Interviewer: The target is ATP-dependent nuclease, subunit A, from Lentilactobacillus.
Target sequence: MSEDKPAPTDVGTATHLLLQQVDLNVRPDEKMLANLLSQLVAQGAIDSNVATLIDLNKVTQFFDSDLGKLVLENSDTVKRESPFSLLVKAGDVFPGFENDQQQRLLIHGIIDGYVVVDNEVYLFDYKTDKLTPKTGIEDIKNRYRGQINLYALALSEIIHLPIAHKYLYLLESNQSVVIE
Starting binder sequence: QNEYLLELNLKKDGSVDVTATATDPNGISASLEYKIPTFPVLEMFKTIEKILNEVSEKLEKKEKEEEAKQ

The two are predicted to dock like this:
């Protein structure tokens, strides 16, 4: 019989799902994540072949990071997997389009997470990108800055608070990256 | 004057699905679909300009086809 190896994006997608569903009222540990993963496999949400490739100890390291600690400490205001739709004029987003009410953008997306601390909003987004000799932190920032700023624009319109901090969390290297 | 709507679906891998629609004052419309693999802010502006031009050209072609039916 042939055996298809799961793609790296499949493992990243499954890791997202764990992080979106894990209970944040207690510090997640490896056993808690293993139980959740088993439930998701039984539900058909995660393929069993993908599940065997997830390093649960590595996933728990998010909760040891400064961002993960902030999320746990403020779990009562955390929102995860938040879909949005935003209708804007192209000129509101892209400065090369001036006063053109006939060119509009309808923007859809899903925000991985945000937390509100003292009326400051911390927006974060998990990424599966790997650091390599050819791909550094600045390359990753350049790749996603536009998307994260669109997320921040949409979120500020929805919750009526400024977005004080924007992060990518690189799951493979377990580090946060600030987006200015 | 024509109206343009670009529907952008931002994907978690950084790519964007775009549906561009142009409609003239008489209600003749044209649409195009695109998949954009990465979306840095500067490239997004240039890509949006290109998409608007292409859907405008498709609308113009449809307008000429409607005139030929008259």
């Amino acid at each position: 019989m042939s055996e298809d190896k799961p793609a790296p994006t499949d493992v990243g997608t499954a890791t997202h799902l764990l992080l979106q569903q894990v209970d944040l009222n207690v510090r997640p540990d490896e056993k808690m994540l293993a139980n959740l993963l088993s439930q998701l496999v039984a539900q058909g949400a995660i393929d069993s072949n993908v599940a065997t490739l997830i390093d649960l100890n590595k996933v728990t390291q998010f909760f040891d990071s400064d961002l993960g600690k902030l999320v746990l400490e403020n779990s009562d205001t955390v929102k995860r997997e938040s879909p949005f739709s935003l209708l804007v004029k192209a000129g509101d987003v892209f400065p090369g389009f001036e006063n053109d009410q006939q060119q509009r953008l309808l923007i859809h997306g899903i925000i991985d997470g945000y937390v509100v601390v003292d009326n400051e909003v911390y927006l974060f987004d998990y990424k599966t990108d790997k650091l390599t000799p050819k791909t550094g932190i600045e390359d990753i920032k350049n790749r996603y800055r536009g998307q994260i700023n669109l997320y921040a624009l949409a979120l500020s319109e929805i919750i009526h608070l400024p977005i004080a901090h924007k992060y990518l969390y690189l799951l493979e290297s377990n580090q946060s990256v600030v987006i200015e | 004057q024509n109206e343009y709507l670009l529907e952008l679906n931002l994907k978690k891998d950084g790519s964007v699905d775009v549906t561009a629609t142009a409609t003239d004052p008489n209600g003749i419309s044209a649409s195009l679909e695109y998949k954009i693999p990465t979306f840095p802010v500067l490239e997004m502006f240039k890509t949006i300009e290109k998409i608007l031009n292409e859907v405008s050209e498709k609308l113009e072609k449809k307008e000429k086809e409607e005139e030929a039916k008259q």
Every structure and every effect on binding discussed here comes from computation; none has been measured in a laboratory. The first variant carries Leu10Ala, Phe45Tyr and Ile48Leu. What do the old residues do, and how does it fare?

Designer: Leu10, on the binder's first strand, lies against the target's Ile107, Leu150 and Tyr151, while its backbone pairs with target His108. On the helix, Phe45 covers target Phe94, Gly96 and Phe97, and Ile48 touches Phe97. Predicted affinity is essentially unchanged, so the starting design remains the current lead. Ala10 keeps the backbone pairing but only Tyr151 as a side-chain neighbor, and Tyr45 has little contact left. Leu48 reaches both Phe94 and Phe97, which may offset some of that loss.

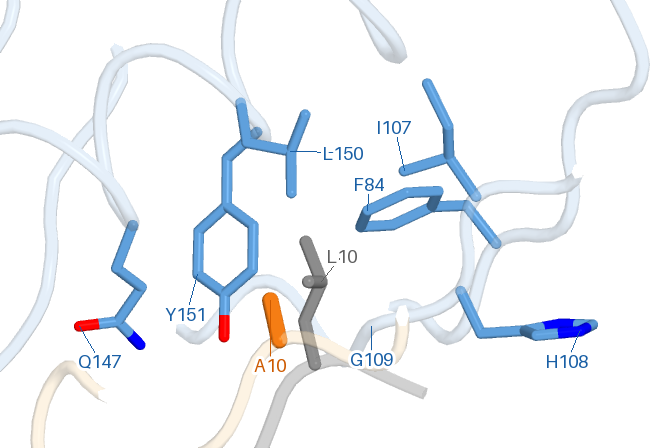
Leu10Ala in close-up, with the old side chain in gray, the new one in orange and target residues including Ile107, Leu150 and Tyr151 in blue. These views use one predicted model apiece and draw its polar contacts as dashes; the discussion ignores those that don't recur across predictions.

Interviewer: Next come Glu3Gln, Asn9Phe, Leu10Phe and Thr38Gln. What is at stake?

Designer: Glu3 and Asn9, both on the first strand, only graze target Gln102 and His108. Leu10 has the greasy contacts already described, and Thr38, in the loop before the helix, rests on target Arg143. This variant is predicted to bind far more weakly, and it is dropped. Phe9 now covers His108 and Phe10 adds Gln147, but neighboring Glu7 loses its hydrogen bond to His108 and Leu8 loses Ile107. Gln3 and Gln38 keep the old contacts. Two bulky rings side by side may crowd the strand, though the set doesn't separate them.

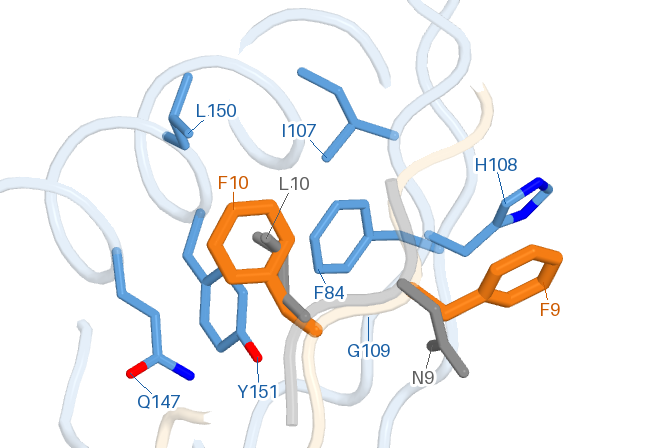
Leu10Phe and Asn9Phe in close-up, beside target Ile107, His108, Leu150 and Tyr151.

Interviewer: What about Pro40Thr, Ile48Leu and Leu52Ile?

Designer: Pro40, in the loop, grazes target Asn142. Ile48 and Leu52, on the helix, both touch target Phe97. The calculation favors this variant, and all three substitutions enter the current lead. Leu48 spans Phe94 and Phe97, Ile52 stays on Phe97, and Thr40 makes no lasting contact. Elsewhere, Gln1 bonds to target Gln102 and Phe39 meets target Gln147. Leu48's wider greasy contact is a plausible contributor, but the three changes arrive together.

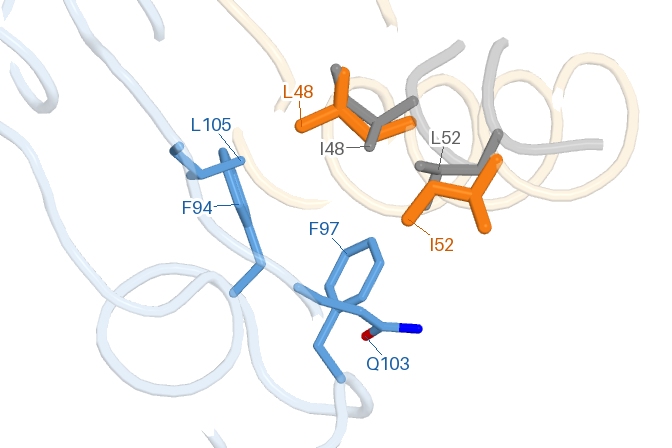
Ile48Leu and Leu52Ile in close-up, near target Phe94, Phe97, Gln103 and Leu105.

Interviewer: Now Leu5Thr, Val41Trp and Glu49Val. Where do those fall?

Designer: Leu5 is on the strand, against target Arg104. Val41 opens the helix and touches target Phe94; Glu49, further along, only brushes Phe97. There is no clear shift in predicted affinity, and the current lead stays. Trp41 spreads over Val93, Phe94, Gly146, Asn149 and Leu150 of the target, and Val49 settles on Phe97, while Thr5 mostly loses Arg104. The larger greasy surface on the helix may simply balance the loss on the strand.

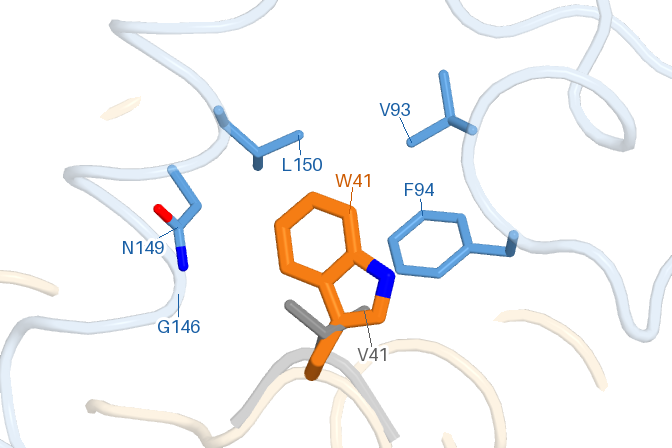
Val41Trp in close-up, with target Val93, Phe94, Gly146, Asn149 and Leu150.

Interviewer: Val41Glu, Met44Leu and Phe45Glu put two acids on the helix. What do they replace?

Designer: Val41 and Met44 both touch target Phe94, and Phe45 covers Phe94, Gly96 and Phe97. This variant is predicted to bind more tightly, and its three substitutions join the current lead. Glu41 hydrogen-bonds to target Asn149 and sits against Gly146. Glu45 stays beside both phenylalanines and bonds to the backbone of Gly96. Leu44 keeps Phe94, while Gln1 loses Gln102. Polar side chains may suit the polar groups here, but no single change can claim the gain.

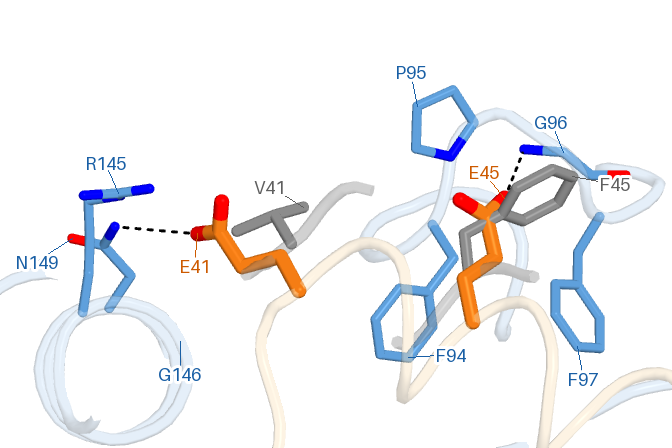
Phe45Glu and Val41Glu in close-up, around target Phe94, Gly96, Phe97 and Asn149.

Interviewer: Back on the strand, the variant is Tyr4Arg, Leu8Ala and Leu10Val.

Designer: Tyr4 lies on target Gln103 and pairs through its backbone with Gln102 and Arg104. Leu8 covers target Ile107 and pairs with Leu106 and His108; Leu10 holds its usual greasy site. Predicted affinity barely moves, and nothing is carried forward. Arg4 forms a salt bridge with target Asp100 and bonds to Gln103, but the old pairing at this position goes. Ala8 keeps only its backbone pairing, and Val10 touches Gln147 and Tyr151. The new charge attraction may make up for the lost greasy contact.

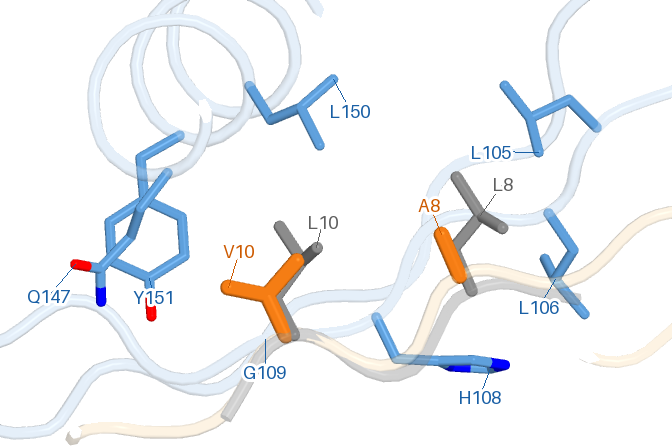
Leu10Val and Leu8Ala in close-up, facing target Leu105, Leu106, Leu150 and Tyr151.

Interviewer: Then Asn9Leu, Glu41Ala and Ile52Leu?

Designer: Asn9 grazes target His108, Glu41 bonds to Asn149 and touches Gly146, and Ile52 lightly meets Phe97 and Gln103. The calculation neither favors nor disfavors the swap, so the current lead stands. Leu9 covers His108 and Leu52 sits more firmly on Phe97 and Gln103, whereas Ala41 has almost nothing to hold. The added greasy contact may hide the cost of losing Glu41's hydrogen bond.

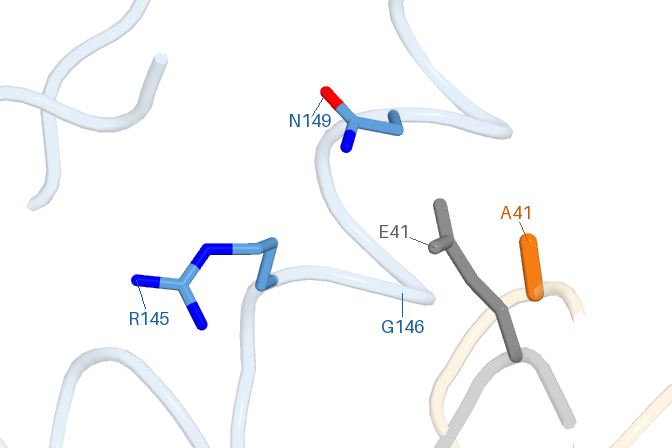
Glu41Ala in close-up, near target Arg145, Gly146 and Asn149.

Interviewer: And Ile28Val, Glu41Asp and Glu49Gln?

Designer: Ile28, on the third strand, makes no lasting contact with the target. Glu41 is the residue bonded to Asn149, and Glu49 lies against Phe97. Predicted affinity holds about level; none of the three is kept. Asp41 retains the bond to Asn149 but loses Gly146. Gln49 stays on Phe97 and gains a hydrogen bond to the backbone of target Gly96. Val28 still touches nothing. Aspartate carries the same charge on a shorter side chain, which may explain the similar result.

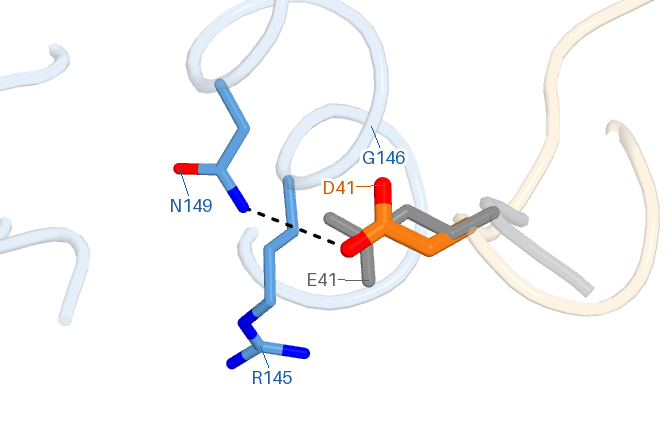
Glu41Asp in close-up, beside target Gly146 and Asn149.

Interviewer: Position 41 comes up again, with Glu3Asp, Phe39Tyr and Glu41His.

Designer: Glu3 only skims target Gln102. Phe39, in the loop, lies on Gly146 and Gln147, and Glu41 has its Asn149 bond. The variant is predicted to bind about as well as the current lead, which remains in place. Asp3 behaves like Glu3, and Tyr39 keeps Gly146 but not Gln147. His41 turns to new partners, bonding to the backbone of target Val93 and touching Phe94. One polar contact may be standing in for another.

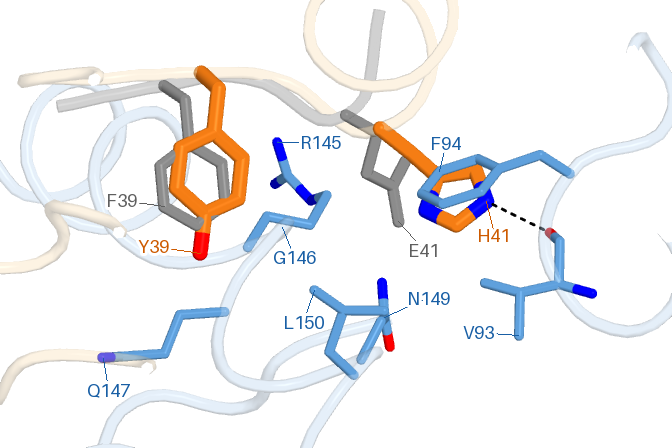
Phe39Tyr and Glu41His in close-up, with target Val93, Phe94, Gly146 and Gln147.

Interviewer: Lys11Gln, Lys12Asn and Asp13Asn strip charge from the end of the strand. What did those charges do?

Designer: Lys12 forms salt bridges with target Glu81 and Asp112, touches His16, and bonds through its backbone to Lys127. Lys11 reaches target Gln147 through its backbone, and Asp13 grazes Arg143 and Tyr144. Even so, no real change in predicted affinity appears, and the old residues stay. Both backbone bonds survive and Asn13 keeps its light touch, but Asn12 loses the salt bridges. Those charge pairs may therefore add little in this setting.

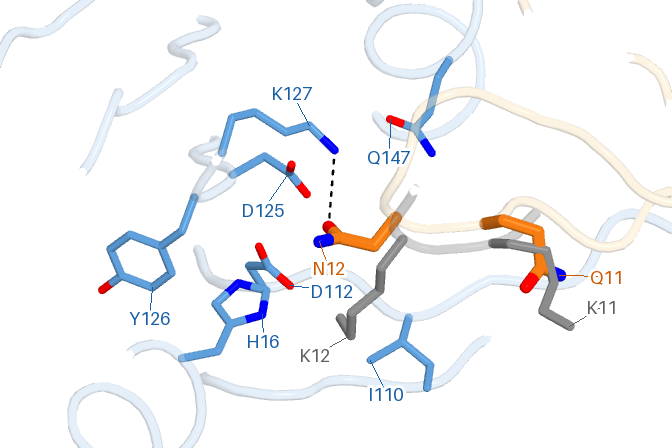
Lys12Asn and Lys11Gln in close-up, near target Asp112, Lys127 and Gln147.

Interviewer: Thr40Leu, Leu44Arg and Glu49Lys, then?

Designer: Thr40 brushes target Asn142, Leu44 sits on Phe94, and Glu49 on Phe97. Predicted affinity is roughly the same, so the current lead is untouched. Arg44 finds no lasting partner, Lys49 adds a bond to the backbone of Gly96, and Leu40 still makes only light contact. The binder's Leu8, Phe39 and Leu42 gather on Phe94, while Glu41 loses Asn149 and Glu45 loses Phe94 and Gly96. New greasy contacts may be paying for lost polar ones.

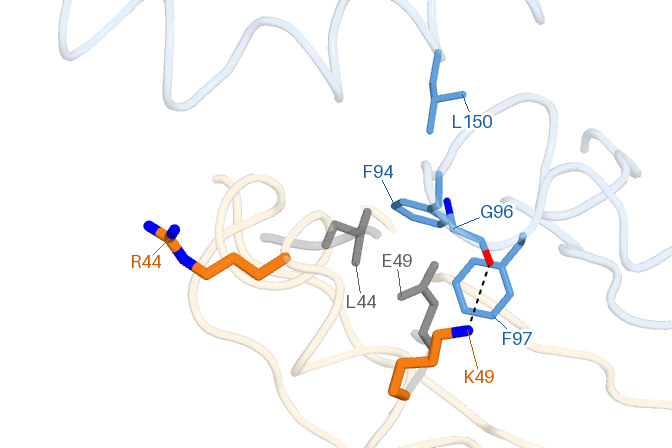
Glu49Lys and Leu44Arg in close-up, around target Phe94, Gly96 and Phe97.

Interviewer: Leu10Ala returns, now with Ser15Ala and Glu49Arg.

Designer: Leu10 fills the site by Ile107, Leu150 and Tyr151. Ser15, on the second strand, skims target Gln147, and Glu49 touches Phe97. Once more the prediction is close to level, and nothing carries over. Ala10 keeps its pairing and Tyr151, Ala15 touches nothing, and Arg49 covers Gly96 and Phe97. Lys12 trades Glu81 for target Asp125, nearer the like-charged Lys127, and Phe39 loses Gln147. Arg49's larger contact may offset the smaller Ala10.

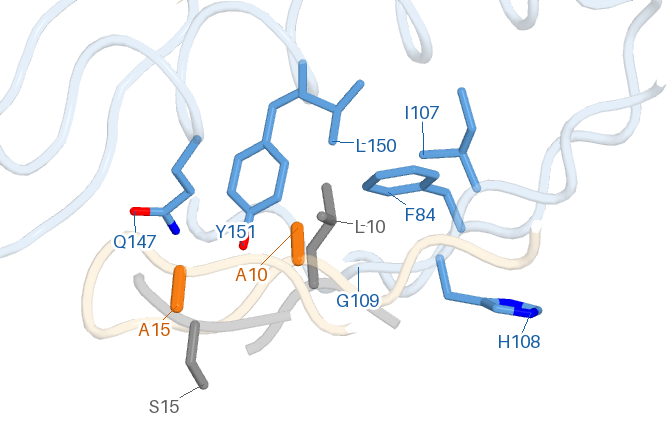
Leu10Ala and Ser15Ala in close-up, beside target Ile107, Gln147, Leu150 and Tyr151.

Interviewer: What if position 10 has no side chain at all: Leu10Gly, with Leu48Glu and Ile52Leu?

Designer: Here Leu10 gives up its greasy site, Leu48 its hold on Phe94 and Phe97, and Ile52 its light touch on Phe97 and Gln103. The calculation strongly disfavors this variant, which is discarded. Gly10 keeps only backbone pairing. Glu48 bonds to Gln103 and still touches Phe97, but sits near target Asp100; Leu52 keeps Gln103 alone. Lys12, Glu41 and Glu45 each lose a contact as well. Repulsion between Glu48 and Asp100 may contribute, though Gly10 could matter as much.

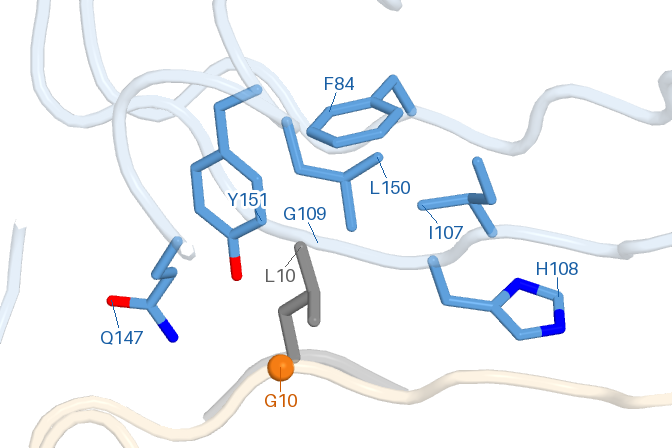
Leu10Gly in close-up, next to target Ile107, Leu150 and Tyr151.

Interviewer: The next variant has Leu6Ser, Leu8Ile, Phe39Thr and Leu44Ile.

Designer: Leu6 covers target Leu105 and pairs with Arg104 and Leu106. Leu8 is on Ile107, Phe39 on Gly146 and Gln147, and Leu44 on Phe94. Predicted affinity stays near that of the current lead, which is kept. Ser6 retains only its pairing, while Ile8 adds Leu105 and Ile44 adds Gly146. Thr39 pairs through its backbone with Arg143 and Gly146. Swapping leucine for similarly greasy isoleucine probably costs little.

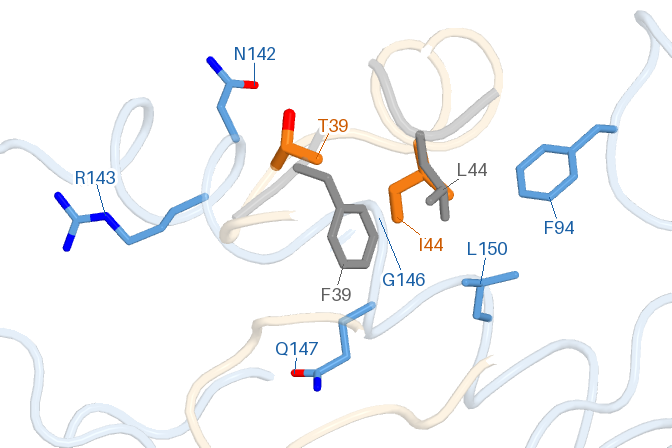
Phe39Thr and Leu44Ile in close-up, near target Phe94, Arg143, Gly146 and Gln147.

Interviewer: And Gln1Val, Tyr4Arg and Leu10Tyr?

Designer: Gln1, at the start of the chain, grazes target Gln102; Tyr4 and Leu10 have the strand contacts already described. Again the calculation sees no meaningful difference, and the substitutions are left out. Val1 sits on Gln102, and Arg4 this time keeps the pairing and Gln103. Tyr10 holds the whole greasy site and adds Gln147, but Phe39 loses Gly146 and Gln147, and Glu41 loses Asn149. The ring's extra contact may be cancelled by those losses.

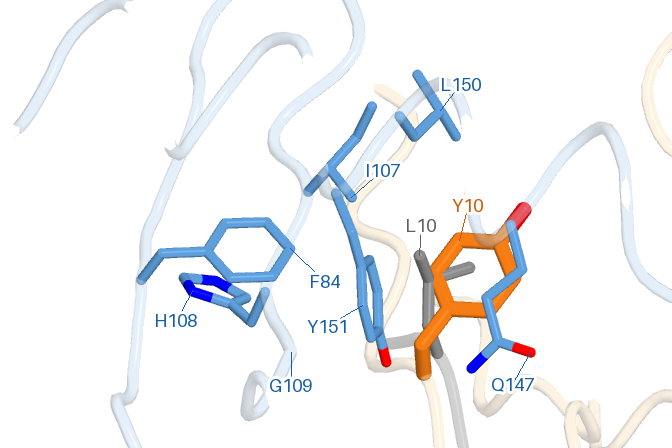
Leu10Tyr in close-up, with target Ile107, Gln147, Leu150 and Tyr151.

Interviewer: Four strand changes together: Tyr4Gly, Leu5His, Leu6Phe and Lys12Tyr.

Designer: Tyr4 pairs with Gln102 and Arg104, Leu5 lies on Arg104, Leu6 on Leu105, and Lys12 bridges Glu81 and Asp112. Predicted affinity is lower, and the current lead survives. Gly4 keeps only the Arg104 pairing, His5 stays on Arg104, Phe6 adds Phe97, and Tyr12 loses both salt bridges. That last loss isn't a sufficient explanation, because Lys12Asn shares it without a clear penalty. The contacts don't single out a cause.

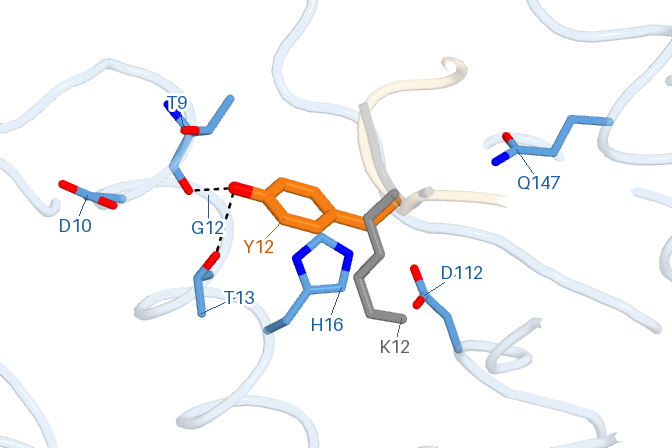
Lys12Tyr in close-up, near target His16, Asp112 and Gln147.

Interviewer: Val16Ala, Leu42Glu, Glu49Gln and Glu65Ile mix contact and non-contact positions. What happens?

Designer: Val16, on the second strand, and Leu42 and Glu65, on the helix, have no lasting target contact; Glu49 sits on Phe97. This variant is predicted to bind more tightly, and all four substitutions enter the current lead. Glu42 forms a salt bridge with target Arg145, and Gln49 bonds to the backbone of Gly96. Thr40 and Glu41 also reach Arg145, and Phe39 pairs with Gly146, though Leu8 loses Ile107. Opposite charges at Glu42 and Arg145 offer a likely reason, but not an isolated one.

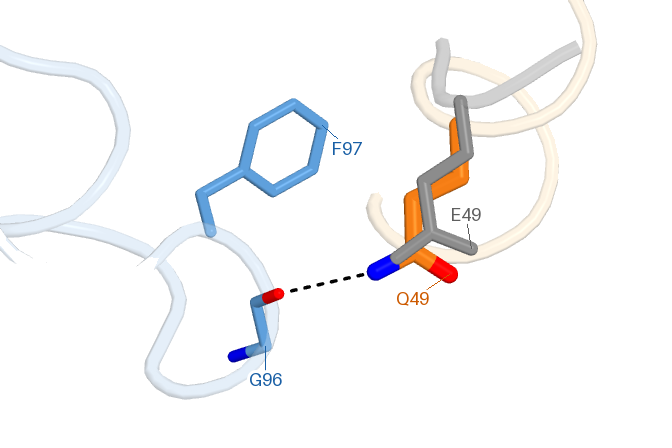
Glu49Gln in close-up, beside target Gly96 and Phe97.

Interviewer: How about Asn2Trp, Leu8Phe, Lys12Leu and Leu48Tyr?

Designer: Asn2, near the chain start, skims target Gln102. Leu8 now contributes backbone pairing, Lys12 its salt bridges, and Leu48 its contact with Phe94 and Phe97. Predicted affinity is much lower, and the variant is rejected. Phe8 covers Leu105 and Ile107, Leu12 touches Thr13 and His16, and Tyr48 bonds to Gln103 but loses Phe94. Trp2 gains nothing, and Phe39 loses its pairing with Gly146. New contacts clearly don't guarantee a better prediction, and these don't reveal which change hurts.

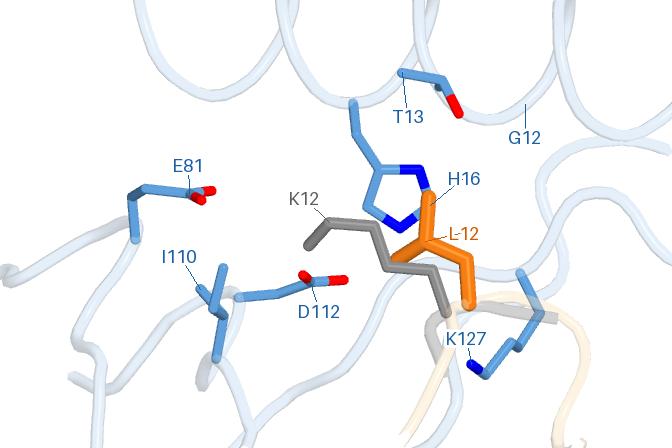
Lys12Leu in close-up, with target His16, Glu81, Asp112 and Lys127.

Interviewer: Which design stands best overall, and what does this target want from a binder?

Designer: The best is the current lead completed by Val16Ala, Leu42Glu, Glu49Gln and Glu65Ile, on top of Pro40Thr, Ile48Leu, Leu52Ile, Val41Glu, Met44Leu and Phe45Glu. Its predicted affinity is far higher than the starting design's.
Final binder sequence: QNEYLLELNLKKDGSADVTATATDPNGISASLEYKIPTFTEEELEKTLQKIINEVSEKLEKKEKIEEAKQ

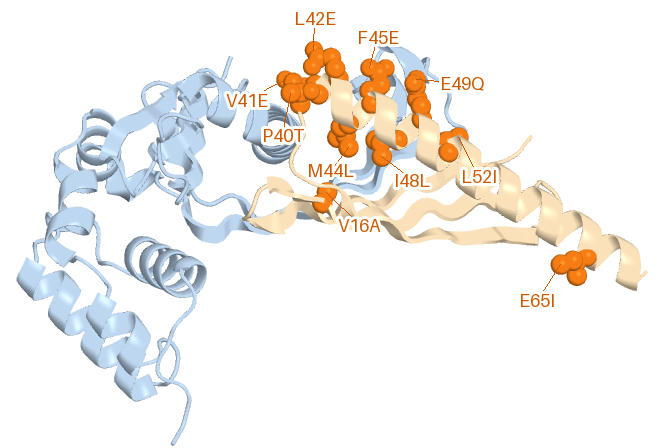
The whole final complex, with the target in pale blue, the binder in pale orange and the side chains that differ from the start as orange spheres.

Interviewer: And the lessons?

Designer: Two parts of the binder carry the interface. Residues 4 to 10 of the first strand pair with target residues 102 to 108, and the predictions favor keeping that strand regular. Position 10 faces a greasy site and accepts alanine, valine or tyrosine without clear change; glycine and phenylalanine appear only in sets that do far worse. Phenylalanine at 6, 8 or 9 also appears only in losing sets, so added bulk there deserves caution.

On the helix, leucine at 48 suits target Phe94 and Phe97; glutamate and tyrosine there both occur in much weaker sets. Around it, polar side chains look useful: glutamate at 42 for Arg145, glutamate at 45 and glutamine at 49 for the backbone of Gly96. Their benefit is predicted only in combination, and Glu49Gln in an earlier set changes little. Position 41 is forgiving, as alanine, aspartate and histidine all leave the prediction level. Lysine at 12 has acidic partners, yet asparagine is tolerated; tyrosine and leucine there occur only in losing sets.